# Mutational analysis of an antibody Fv against a cold-shock protein

The target is a cold-shock protein from Rhodobacterales, possibly a single domain of it. Its site spans strands and loops, mixing acidic side chains with aromatic ones and a loop lysine.

Target sequence: MRAGQEVKPHPAILHGEIVELEPELGYGFLRADDGQEVYFQKDGLVTGAWADLAVGARLRFREQDGEKGPFAVDVAPAAA

Starting Fv: VH: DVQLVESGGGLVQPGGSRKLSCAASGFTFSTYDMHWVRQAPEKGLEWVAYIRHNGNIKYYADTVKGRFTISRDNPKNTLFLQMTSLRSEDTAMYYCARALQGRPGMGRALDVWGAGTTVTVSS VL: DIQLTQSPASLAVSLGQRVTISCRASESVFAFGRNALQWYQQKPGQPPKLLIYAASNLHSGVPARFSGSGSGTDFSLNIHPVEEDDIAMYFCQQGAFKRSTFGGGTKLEIK

All structures and effects on binding described here are computed, not measured. Each round mutates the reference, the best design so far. Binder residues are marked HC (heavy chain) or LC (light chain), unmarked residues are the target's, and numbering is sequential along each chain.

## Round 1: HC 54 and LC 32

With tyrosine in place of HC Asn54 and leucine in place of LC Phe32, predicted affinity sinks below the reference. The tyrosine reaches Leu14, but the leucine keeps only Tyr39 and Lys68, losing Gly69 and Phe71. HC Asp33 and HC His53 also lose hydrogen bonds to Gln36, so either mutation may be responsible.

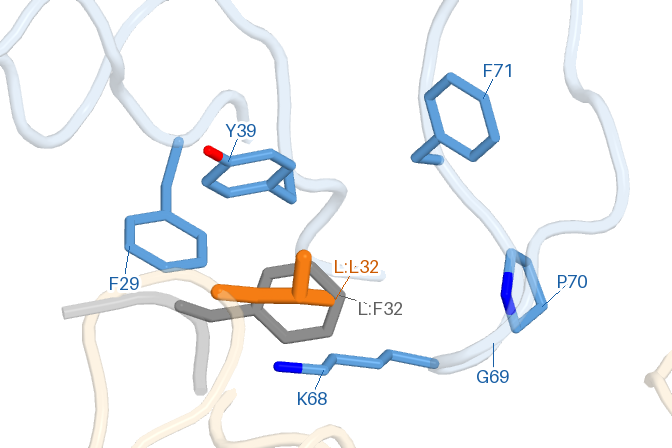
Leucine (orange) in place of LC Phe32 (gray), with target Tyr39, Lys68, Gly69 and Phe71 (blue). These views use one predicted model apiece and draw its polar contacts as dashes; the text follows the consensus of the predictions, so the two can differ.

## Round 2: HC 103 and LC 98

Introducing glutamine in place of HC Arg103 and glycine in place of LC Lys98 sharply lowers predicted affinity. The arginine forms salt bridges with Glu20 and Glu37, and the lysine with Asp65. The variant cannot be placed reliably, plausibly because both positive charges are gone.

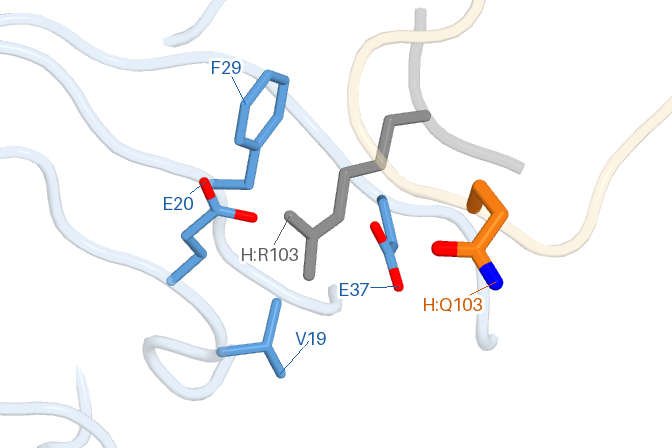
Glutamine in place of HC Arg103, laid onto the reference pose beside Glu20, Phe29 and Glu37.

## Round 3: LC 96 and LC 98

When glutamine in place of LC Ala96 and asparagine in place of LC Lys98 are introduced, the modelled complex is much weaker. Its arrangement is again uncertain. Asparagine cannot keep the Asp65 salt bridge, and glutamine may crowd Lys68, which the alanine only grazes.

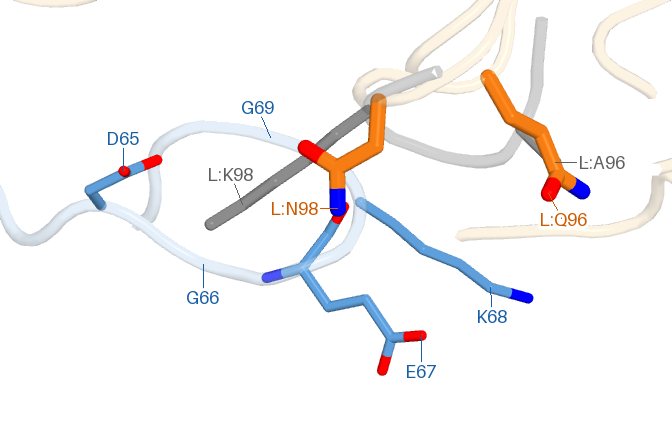
Glutamine in place of LC Ala96 and asparagine in place of LC Lys98, beside Asp65 through Gly69.

## Round 4: HC 104 and LC 97

With serine in place of HC Pro104 and tyrosine in place of LC Phe97, predicted affinity rises above the reference. The tyrosine preserves packing against Glu67 and Lys68. The serine gives up Phe29 and Glu37, but HC Arg103 gains a hydrogen bond to the Val19 backbone, perhaps because the loop is freer without proline. Both mutations are carried forward.

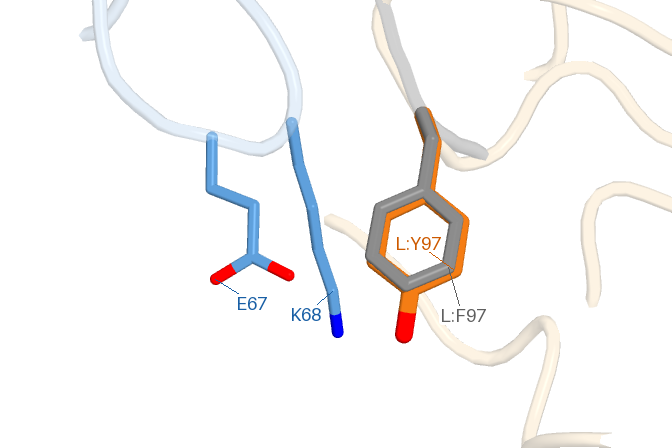
Tyrosine in place of LC Phe97, beside Glu67 and Lys68.

## Round 5: HC 102 and LC 32

Introducing aspartate in place of HC Gly102 and leucine in place of LC Phe32 lowers predicted affinity. Leucine again loses Phe71, and the LC Phe30 backbone no longer bonds to Lys68. The aspartate, like glycine, only brushes Glu37, though its charge may be unwelcome there.

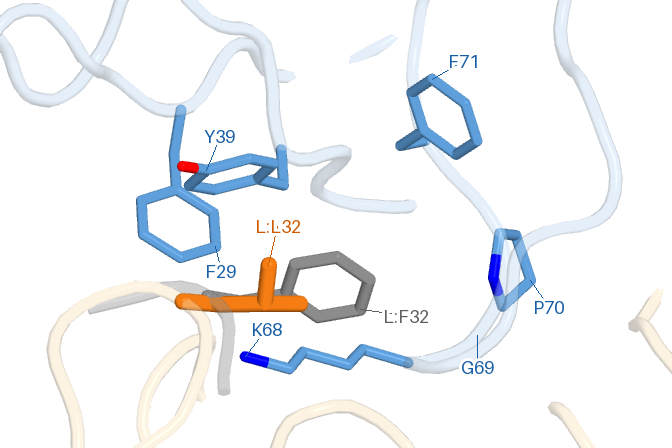
Leucine in place of LC Phe32, beside Tyr39, Lys68 and Phe71.

## Round 6: LC 31 and LC 97

When aspartate in place of LC Ala31 and asparagine in place of LC Tyr97 are introduced, the modelled complex is weaker. The aspartate rests on Lys68 as alanine does, while asparagine loses the ring's packing against Glu67 and Lys68. HC Arg103 also releases Val19.

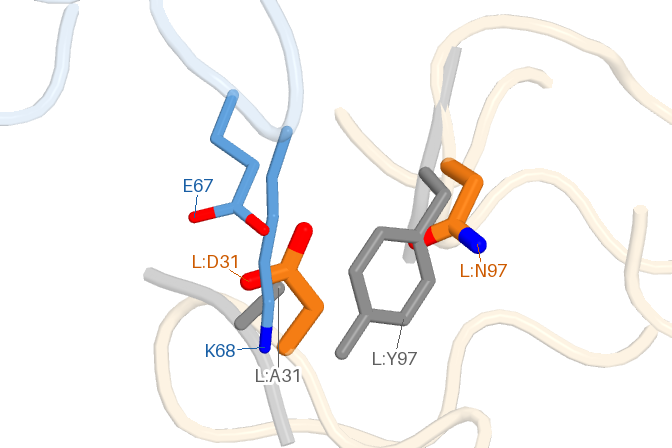
Aspartate in place of LC Ala31 and asparagine in place of LC Tyr97, beside Glu67 and Lys68.

## Round 7: LC 33

With alanine in place of LC Gly33, predicted affinity rises above the reference. Glycine scarcely reaches Tyr27 and Tyr39, whereas alanine sits against Tyr27. Other contacts are unchanged, suggesting that the methyl group fills a small gap beside the ring. The mutation is kept.

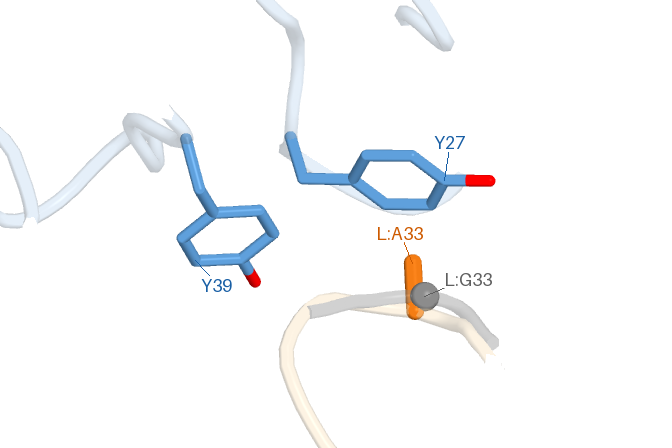
Alanine in place of LC Gly33, beside Tyr27 and Tyr39.

## Round 8: HC 56 and HC 57

Introducing tryptophan in place of HC Asn56 and leucine in place of HC Ile57 raises predicted affinity. Where asparagine has no lasting contact, tryptophan covers His10, Glu63, Gln64 and Asp65 and hydrogen-bonds to Glu63. Leucine retains isoleucine's contacts with Asp65 and Pro70, so the broad indole is the likelier contributor, although it is not tested alone. Both mutations join the reference.

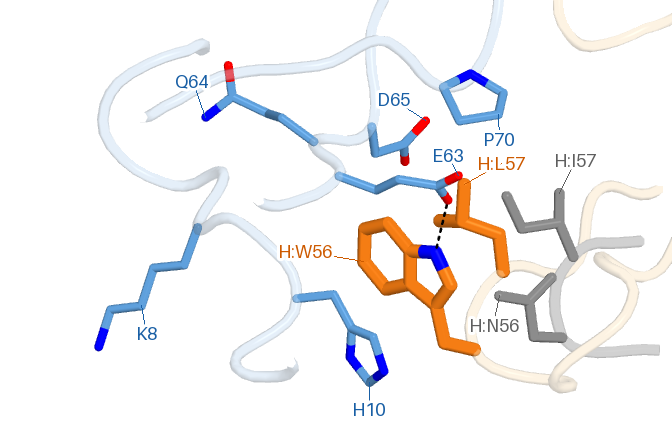
Tryptophan in place of HC Asn56 and leucine in place of HC Ile57, beside His10, Glu63, Asp65 and Pro70.

## Round 9: LC 31 and LC 97

When aspartate is introduced in place of both LC Ala31 and LC Tyr97, the modelled complex is about as tight. LC 31 still meets Lys68, while LC 97 only skims Glu67. A new hydrogen bond from LC Lys98 to the Gly66 backbone may offset the lost ring packing. Neither mutation is kept.

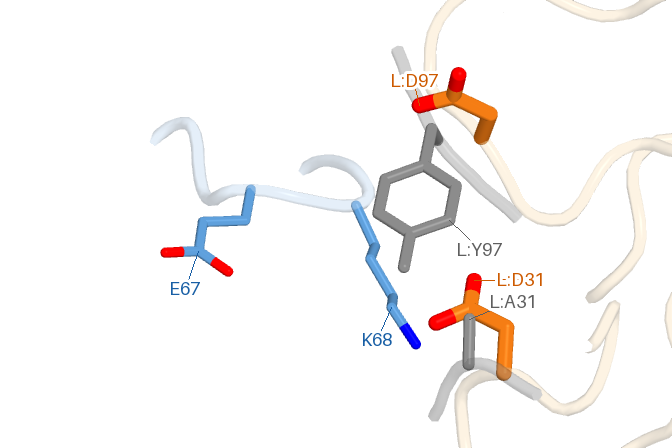
Aspartate in place of both LC Ala31 and LC Tyr97, beside Glu67 and Lys68.

## Round 10: LC 34

With alanine in place of LC Arg34, predicted affinity stays level with the reference. A salt bridge to Glu20 and contact with Phe29 disappear, as does the bridge from HC Arg103 to Glu37. HC Arg103 still engages Glu20 and Phe29, which may explain the tolerance. The reference stands.

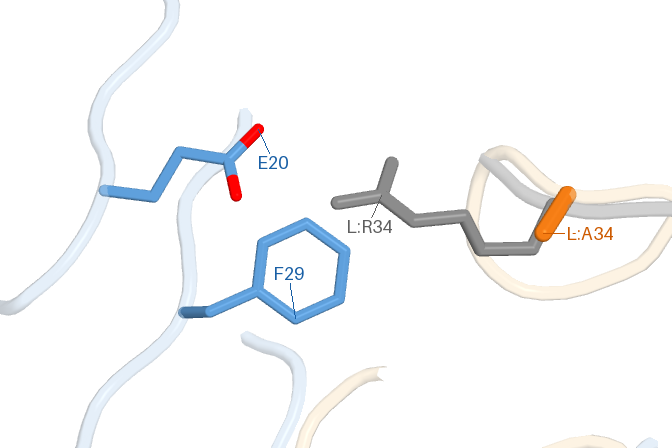
Alanine in place of LC Arg34, beside Glu20 and Phe29.

## Round 11: HC 56 and LC 97

Introducing glycine in place of HC Trp56 and glutamine in place of LC Tyr97 lowers predicted affinity. Glycine forfeits all the indole's contacts, and glutamine hardly reaches Glu67 and Lys68. Because round 9 tolerates losing the tyrosine, the missing tryptophan probably matters more.

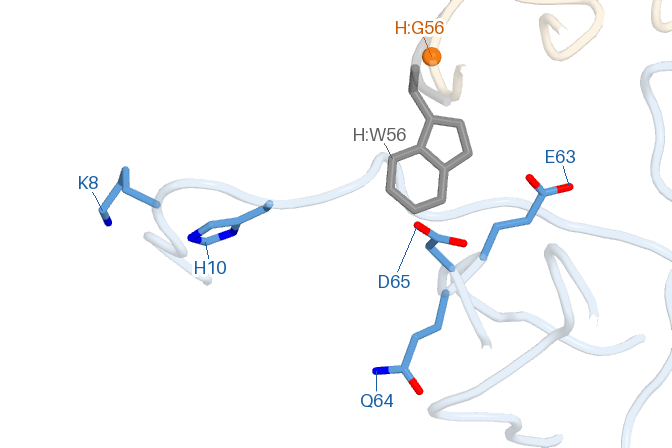
Glycine in place of HC Trp56, beside His10, Glu63, Gln64 and Asp65.

## Round 12: HC 56 and LC 32

When aspartate in place of HC Trp56 and tyrosine in place of LC Phe32 are introduced, the modelled complex is weaker. Tyrosine keeps phenylalanine's contacts, adding Pro70 and a hydrogen bond to the Gly69 backbone. Aspartate makes no stable contact with the acidic patch that tryptophan covers, a loss that could mask any benefit.

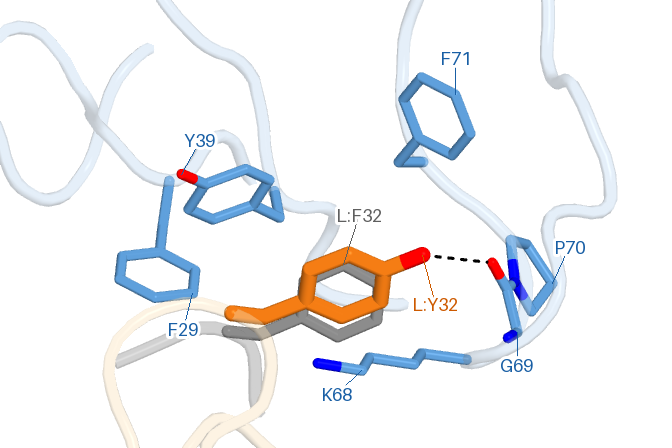
Tyrosine in place of LC Phe32, beside Tyr39, Gly69, Pro70 and Phe71.

## Round 13: HC 50 and HC 57

With phenylalanine in place of HC Tyr50 and aspartate in place of HC Leu57, predicted affinity sinks below the reference. HC 50 loses only a glancing contact with Pro70. The aspartate trades packing against Asp65 and Pro70 for a negative charge near Glu63 and Asp65. Repulsion may explain why neighbouring HC Trp56 loses its Glu63 hydrogen bond.

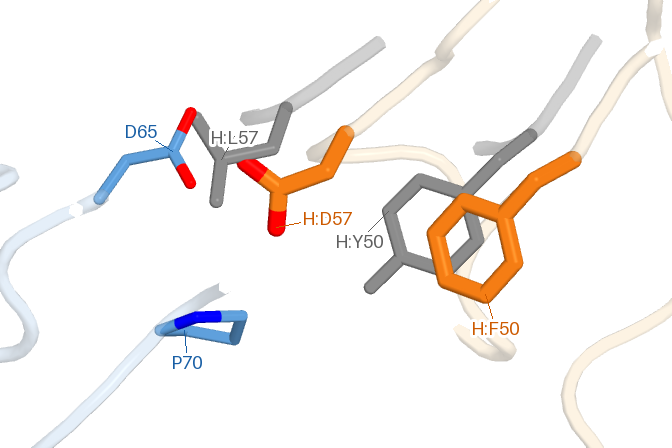
Phenylalanine in place of HC Tyr50 and aspartate in place of HC Leu57, beside Asp65 and Pro70.

## Round 14: HC 59 and HC 103

Introducing asparagine in place of HC Tyr59 and histidine in place of HC Arg103 leaves predicted affinity about the same. Asparagine loses Asp65 and Gly69. Histidine stays against Phe29 and replaces the Glu20 and Glu37 salt bridges with hydrogen bonds, which apparently suffice. Neither mutation is adopted.

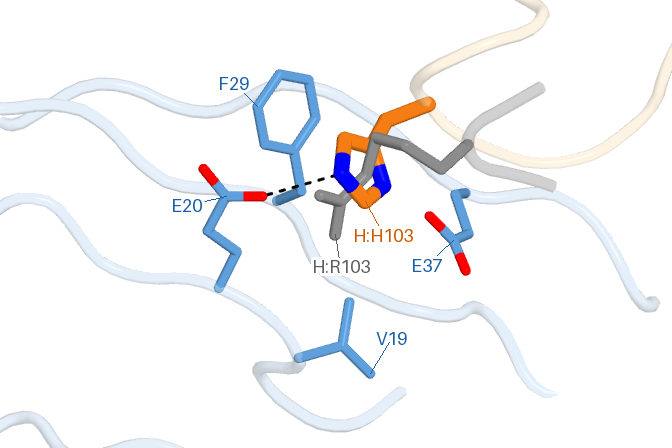
Histidine in place of HC Arg103, beside Glu20, Phe29 and Glu37.

## Round 15: HC 102 and LC 96

When asparagine in place of HC Gly102 and leucine in place of LC Ala96 are introduced, the modelled complex is much weaker. HC 102 still only brushes Glu37, and leucine contacts Lys68 more fully, while HC Trp56 loses Glu63 and Gln64. The local contacts do not explain so large a drop; added bulk may shift the binder.

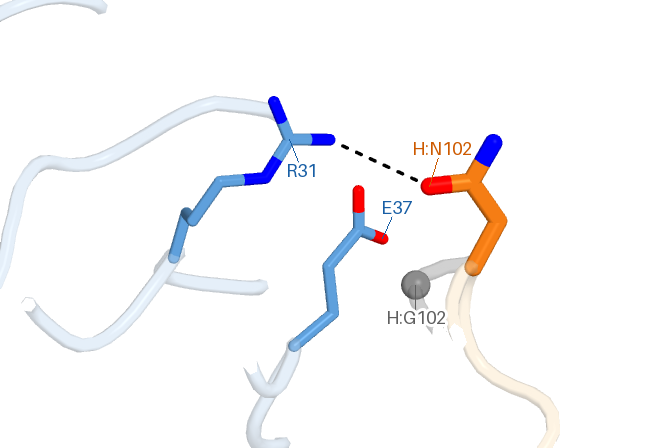
Asparagine in place of HC Gly102, beside target Arg31 and Glu37.

## Round 16: HC 31

With arginine in place of HC Thr31, predicted affinity stays level with the reference. Both residues hydrogen-bond to Gln36 through their own backbone, so the side chain seems to matter little. Threonine is retained.

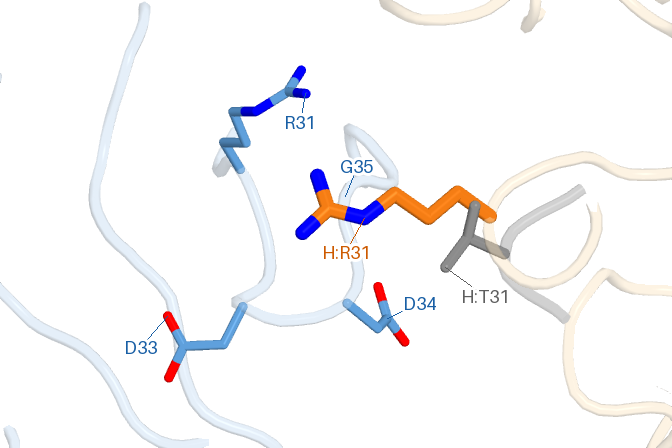
Arginine in place of HC Thr31, beside target Arg31, Asp33 and Asp34.

## The final design and what the target favors

The best design is that of round 8, predicted to bind far better than the start. It carries HC Trp56, HC Leu57, HC Ser104, LC Ala33 and LC Tyr97.

Final Fv: VH: DVQLVESGGGLVQPGGSRKLSCAASGFTFSTYDMHWVRQAPEKGLEWVAYIRHNGWLKYYADTVKGRFTISRDNPKNTLFLQMTSLRSEDTAMYYCARALQGRSGMGRALDVWGAGTTVTVSS VL: DIQLTQSPASLAVSLGQRVTISCRASESVFAFARNALQWYQQKPGQPPKLLIYAASNLHSGVPARFSGSGSGTDFSLNIHPVEEDDIAMYFCQQGAYKRSTFGGGTKLEIK

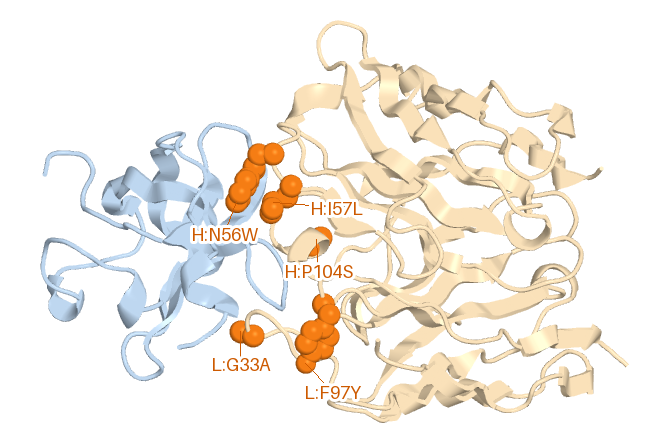
The final complex, with the target pale blue, the binder pale orange and the mutated side chains as orange spheres.

Since most mutations come in pairs, most preferences are inferences. The predictions favor a large aromatic at HC 56 over His10 and Glu63 to Asp65, an aliphatic residue at HC 57 against Pro70, an aromatic ring at LC 32 reaching Tyr39 and Phe71, and alanine at LC 33 against Tyr27. They also favor partners for the target's acids: lysine at LC 98 for Asp65, and arginine or histidine at HC 103 for Glu20 and Glu37. HC Arg52 and HC His53, never varied, engage Glu63, Gln36 and Asp34.

HC 31, HC 59 and LC 34 appear tolerant, and LC 97 does not always need a ring. The predictions disfavor designs that put aspartate at HC 56 or HC 57, put leucine at LC 32, remove LC Lys98, or enlarge HC Gly102 or LC Ala96.